Q: The target is large ribosomal subunit protein uL14c: MIQPQTHLNVADNSGARELMCIRIIGASNRRYANIGDIVVAVIKEAIPNNNMTLERSEVIRAVIVRTRKELKRDNGMIIQYDDNAAVIIDQKRNPIGTRIFGAIAEELRDLNFTKIVSLAPDVL

The starting antibody Fv, with heavy (HC) and light (LC) chains each numbered sequentially, is: VH: QVQLVQSGAEVKKPGASVKVSCKAFGYTSTKYNMHWVRQAPGQGLEWVGWIDFKSGGTNYAQKFQGRVTMTRDTSISTAYMELSRLRSDDTAVYYCARIGKGKNGLTIWGQGTMVTVSS VL: DIQMTQSPSSVSASVGDRVTIACRASESIKVGLNWYQQRPGKAPQLLIYALDTLESGVPSRFSGSGSGTDFTLTINSLQPEDFATYYCQQYFSSQNTFGGGTKLEIK

Folding the sequences together gives this model.
């Protein structure tokens, strides 16, 4: 379950490596974030990268692209990812990075994260 | 508030070097890379490279490898671009620029520095 | 390096016209494309980033579209202030590149 203080891996090449969730955007009564939810998070670990330097303690927005929680789909398939991961986005839901690492959930396509889906090597 | 202020125009002879400065105001300079973009008179934009203000690491356009050196002084929030072995086709306005907060587009531009290379 | 080719190099149009400007990448840049407007004697200004997202303060008559290698900037109803030079720029590679520019002139 992803909730405030949950640590997230970063699944992009933005320069951030690890985040800690602060709150979930858009659902004042929800306690947990799922695939496709946008969270406000603080950067806990970063490396130099790219055009932008993201730093530890910087507060950013990210979309959840993988969860350890089992997902049951309408066709009866059960999907479970090895980690909790997010992709860093701007306020317009654009990815900041240019590459995504690892698989991301197919549900992101239906949630209109098409730019993120286009950058992913695998969509499951 | 957020602005980039560049050094003044320069006139140089072929074979010389030029060093253009760009001072950052109104933000923490180590949070952003500094880009350099040039434009010859009547011509298009040409990316020269960037410097990571925090680490000092650089990435140069292949065309300028071996002739350009980018440095910075974090204590005065100033980036520098030095171009050596100048040729007449290096005559251009040289801009420093920074991306906008949380996006991949260059929104903050210096006023430009005209560098004229003539014999 | 990823080469960016703009066409046309110039276009003449009247106030109220719809104009399209093309930008082609030598290899896929996915959604990693920006558009800039540059008025004479001024620094460039970001117009559109991440393929189709308007920068703050940019009028809705501007739009970006495309995918992969082929991209279009559209201006739906030209205004007098739109006569300028337009540049695409890819940021997909760490080796950024600009297109050659398209000068939009009043007819």

A: All structures and outcomes here are computed predictions, not laboratory measurements.

Q: What does LC D52I + F92L do?

A: LC D52 forms a salt bridge with target K115, and LC F92 rests against target T98. The pair is predicted to be very damaging. The variant cannot be placed reliably; losing the charge pairing is a plausible cause.

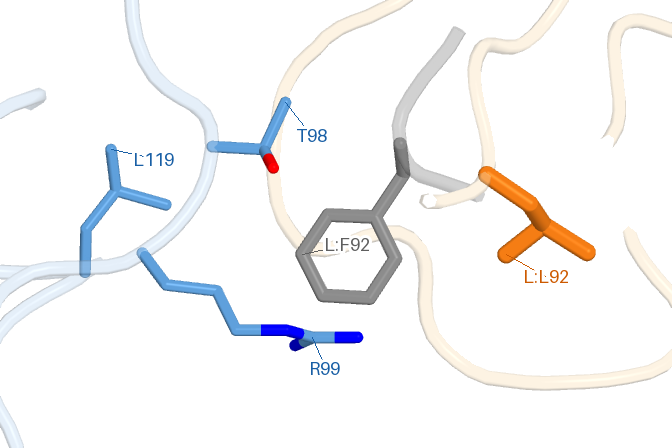
LC F92L overlaid on the parent pose near target T98, with old side chains gray, new ones orange and target residues blue. Each close-up shows one of several predicted models, with close polar atoms joined by dashes; the discussion ignores those that don't recur across predictions.

Q: What about HC K103N + N104F + LC Q95S?

A: HC K103 grazes target M52 and D90, HC N104 hydrogen-bonds to the target I96 backbone, and LC Q95 has no steady contact. Predicted binding is much weaker, with no dependable pose. Phenylalanine's inability to form that hydrogen bond may contribute.

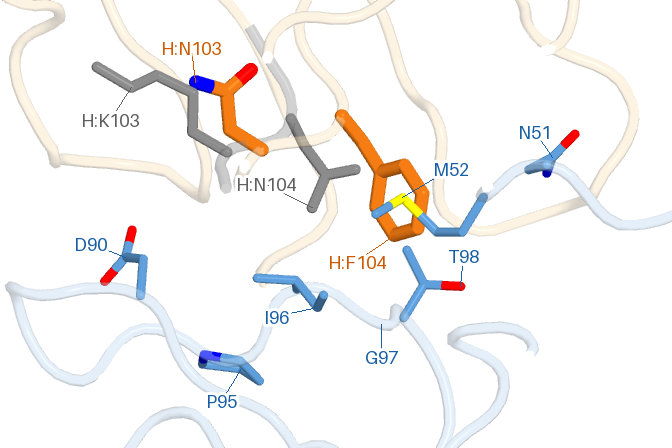
HC K103N + N104F near target M52, D90 and I96.

Q: And LC N96Y alone?

A: LC N96 only brushes target N51, yet predicted binding falls sharply. No trustworthy contacts emerge to explain why.

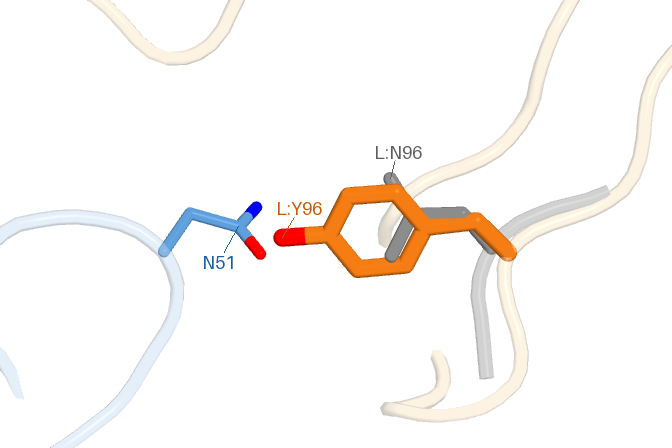
LC N96Y overlaid on the parent pose beside target N51.

Q: How does HC I99D + N104R fare?

A: HC I99 lies against target N51 and M52, while HC N104 bonds to the target backbone. This is predicted to be severely damaging. Placement is uncertain, but burying new charges could be costly.

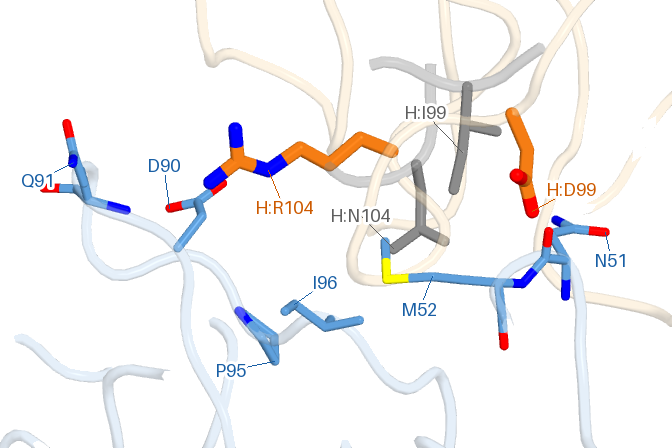
HC I99D + N104R overlaid on the parent pose near target N51, M52 and I96.

Q: What follows from HC K31Q + W50N + LC V31E?

A: HC K31 shares a backbone hydrogen bond with target T53, HC W50 contacts target N50, and LC V31 meets target K115. Predicted binding is far weaker. The pose is unresolved, possibly because nonpolar packing surfaces become polar.

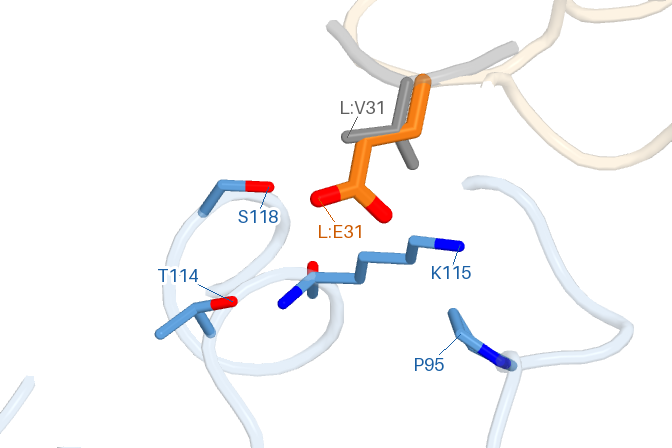
LC V31E overlaid on the parent pose near target K115.

Q: And HC Y32H + N104V + LC D52Y?

A: HC Y32 skims target T53, HC N104 bonds to target I96, and LC D52 pairs with target K115. The combination is predicted to be highly damaging. No reliable complex emerges, perhaps because the replacements can supply neither the hydrogen bond nor the salt bridge.

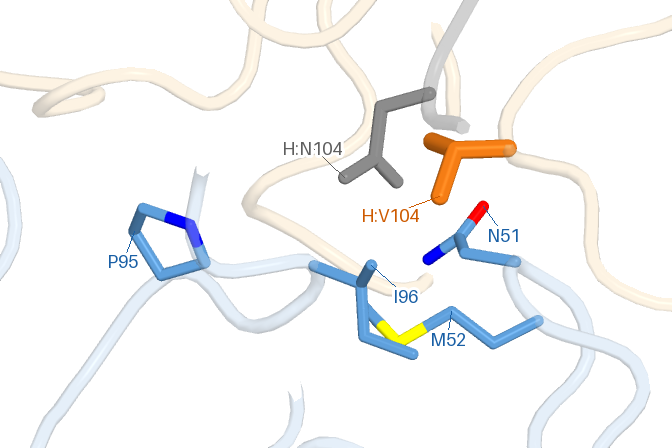
HC N104V near target M52 and I96.

Q: What happens with HC K31R + G102L?

A: HC K31 holds target T53 through its backbone, and HC G102 lightly touches target M52, D90 and I96. Predicted binding is much stronger, and this becomes the parent sequence. HC R31 forms salt bridges with target E55 and E58, while HC L102 nestles against target I60. Charge pairing and hydrophobic burial may both help.

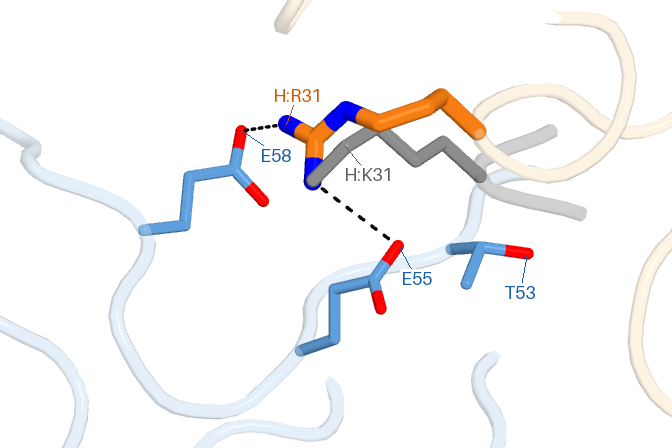
HC K31R near target T53, E55 and E58.

Q: What about HC N33Y + LC N96S?

A: HC N33 contacts target M52 and hydrogen-bonds to target N51 and T53; LC N96 grazes target N51. The pair is predicted to be tolerated, without displacing the parent sequence. HC Y33 spans target N49 through M52 and bonds to the N49 backbone, while LC S96 has no steady partner. Broader packing and hydrogen bonds gained nearby may offset those lost.

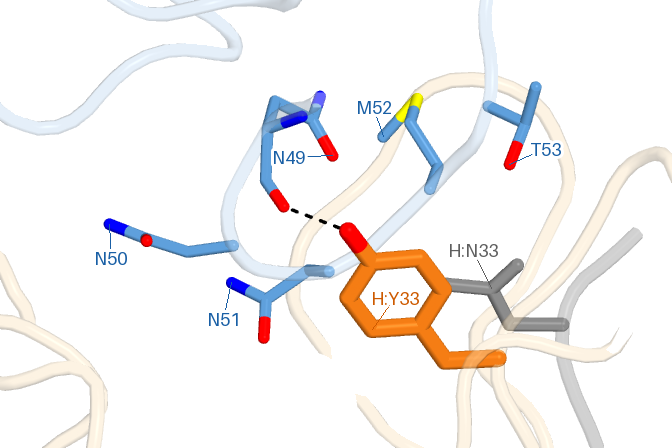
HC N33Y beside target N49 through T53.

Q: And HC N104Y + LC Y91H?

A: HC N104 bonds to the target I96 backbone, and LC Y91 leans on target T98. Predicted binding weakens greatly. HC Y104 contacts target N51 and T98 instead, and LC H91 scarcely reaches T98. The new packing apparently cannot replace the original interactions.

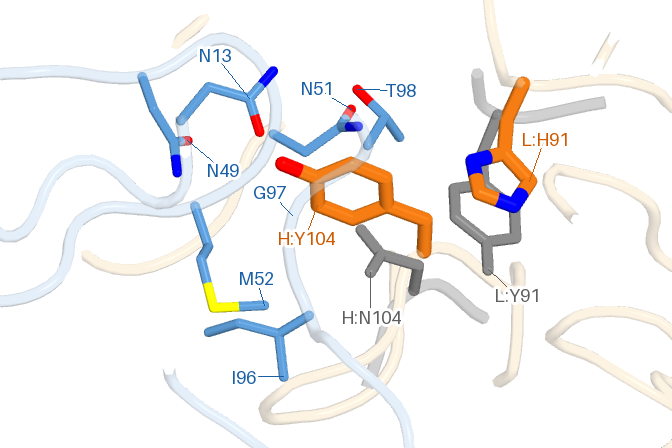
HC N104Y + LC Y91H near target N51, I96 and T98.

Q: How does HC N33Y + LC A50E do?

A: HC N33 engages target N51 through T53; LC A50 sits against target N94, its backbone bonding to target K115. The variant is predicted to be very damaging and has no credible pose. Since HC N33Y is tolerated alongside LC N96S, suspicion falls on glutamate crowding alanine's site.

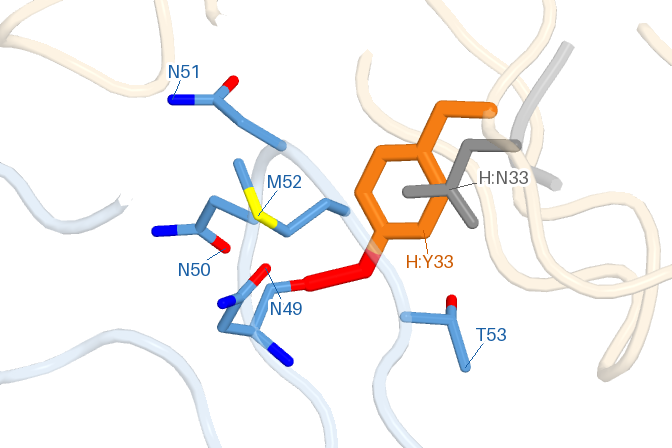
HC N33Y near target N50, N51 and M52.

Q: What of HC N33Y + LC Y49H + N96Y?

A: HC N33 holds that same loop, framework residue LC Y49 skims target D90, K92 and N94, and LC N96 brushes target N51. Predicted binding is weaker. Hydrogen bonds form from HC Y33 to target N49 and N50, LC H49 to target D90 and N94, and LC Y96 to target N51. However, HC W50 loses target N50, suggesting that the added rings disturb the loop's fit.

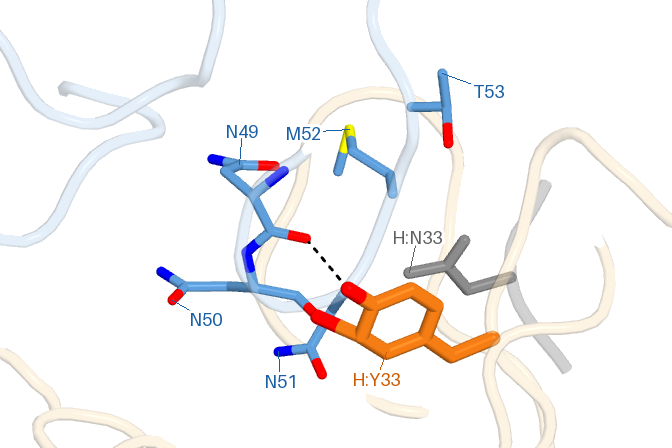
HC N33Y with target N49, N50 and N51.

Q: And HC R31Y + I99H?

A: HC R31 pairs with target E55 and E58, and HC I99 contacts target N51 and M52. Predicted binding is essentially unchanged, so the parent sequence stays. HC Y31 still touches target E55, while HC H99 and N104 meet target M52. The arginine's salt bridges therefore seem dispensable here.

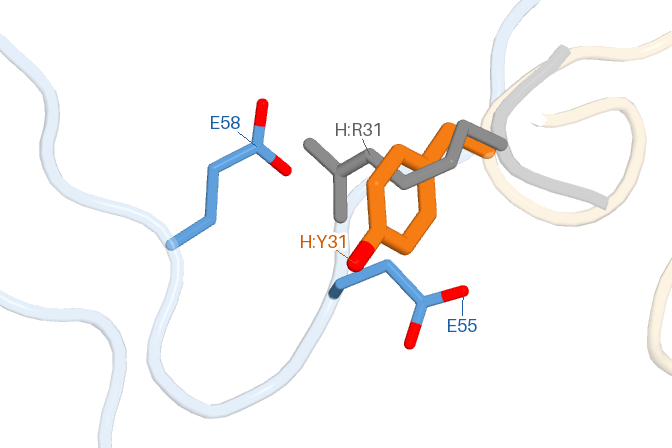
HC R31Y near target E55 and E58.

Q: What does HC I99V + L102F + LC A50L do?

A: HC I99 meets target N51 and M52, HC L102 target I60, and LC A50 target N94 and K115. These mutations are predicted to be damaging. HC V99 keeps only target N51, and HC F102 trades target I60 for M52, L54 and I96. LC L50 adds packing with target P95 and K115, as LC V31 shifts from target K115 to L119. The bulkier residues may displace useful contacts.

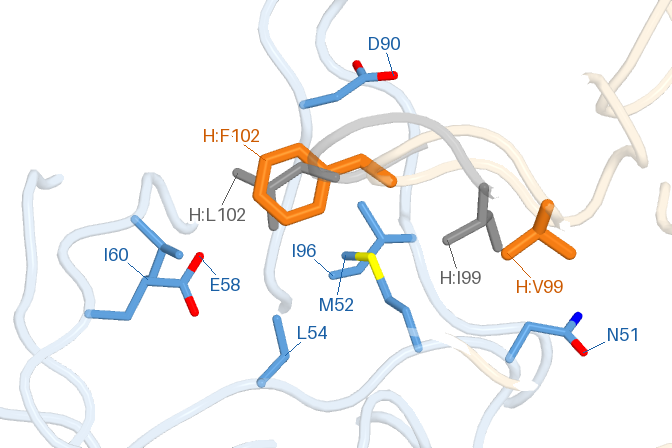
HC I99V + L102F near target M52, L54, I60 and I96.

Q: How about HC R31N + L102G + N104T?

A: The original residues engage target E55 and E58, I60, and I96, respectively. Predicted binding drops steeply. The pose is uncertain, plausibly because the shorter side chains give up several anchors together.

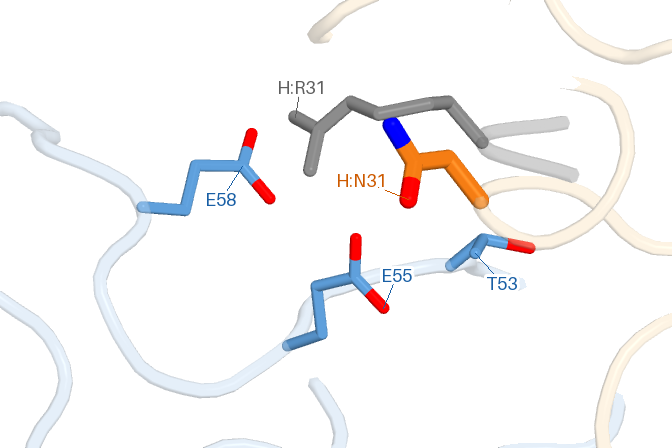
HC R31N near target T53, E55 and E58.

Q: And HC D52N + K103N + LC V31I?

A: HC D52 grazes target P48 and T53, HC K103 brushes target M52, and LC V31 contacts target K115. This variant is predicted to be advantageous and becomes the parent sequence. HC N52 hydrogen-bonds to the target N50 backbone, HC N103 stays marginal, and LC I31 reaches target P95, K115 and L119. Nearby, HC W50 moves from target N50 to N51, which HC I99 releases, and HC S55 bonds to target N49. The new amide donor and larger aliphatic surface may share the credit.

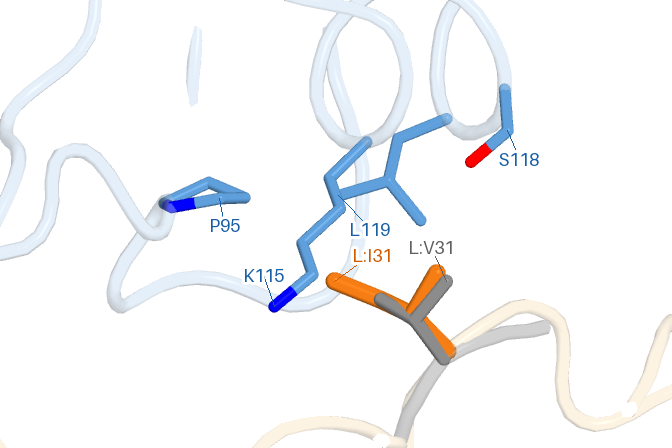
LC V31I near target P95, K115 and L119.

Q: What does LC G32S do?

A: LC G32 has no steady target contact. Predicted binding is stronger, so the mutation is kept. LC S32 just reaches target T98, while LC K30 loses its bond to target S118 and LC I31 leaves target P95. These contacts do not explain the gain.

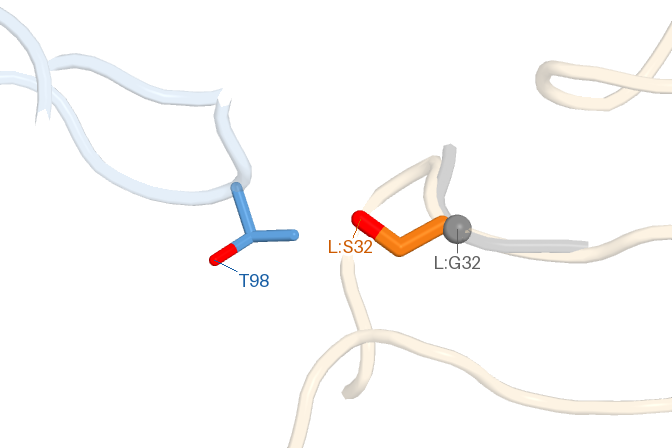
LC G32S beside target T98.

Q: Which design is best overall?

A: It carries HC K31R + D52N + G102L + K103N + LC V31I + G32S, with a confidently modelled interface and much stronger predicted binding than the start: VH: QVQLVQSGAEVKKPGASVKVSCKAFGYTSTRYNMHWVRQAPGQGLEWVGWINFKSGGTNYAQKFQGRVTMTRDTSISTAYMELSRLRSDDTAVYYCARIGKLNNGLTIWGQGTMVTVSS VL: DIQMTQSPSSVSASVGDRVTIACRASESIKISLNWYQQRPGKAPQLLIYALDTLESGVPSRFSGSGSGTDFTLTINSLQPEDFATYYCQQYFSSQNTFGGGTKLEIK

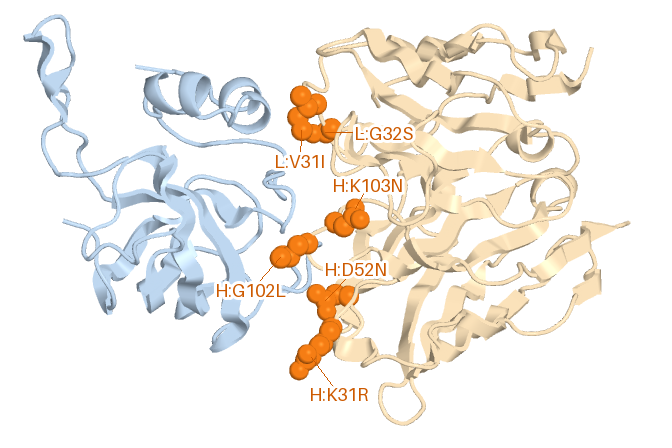
The final complex, with the target pale blue, the binder pale orange and mutated side chains as orange spheres.

Q: What does this target want from a binder?

A: The predictions favor hydrogen-bonding side chains at HC N33, N52 and S55 along the target's N49 to T53 loop, supported by packing from HC W50 and I99. They favor aliphatic residues at HC L102, against target I60 and I96, and LC I31, against target K115 and L119. Near target T98, they favor aromatic LC Y91 and small LC S32.

Charges are complementary: LC D52 pairs with target K115, and in the final model HC K54 and K101, rather than R31, pair with target E55 and E58. Compact LC A50 and T53 fit beside target N94 and K115, and the HC N104 amide holds the target I96 backbone.

The predictions discourage tyrosine at LC 96. They also argue against replacing HC N104 or LC D52 and against enlarging LC A50, although those mutations only appear in combination with others.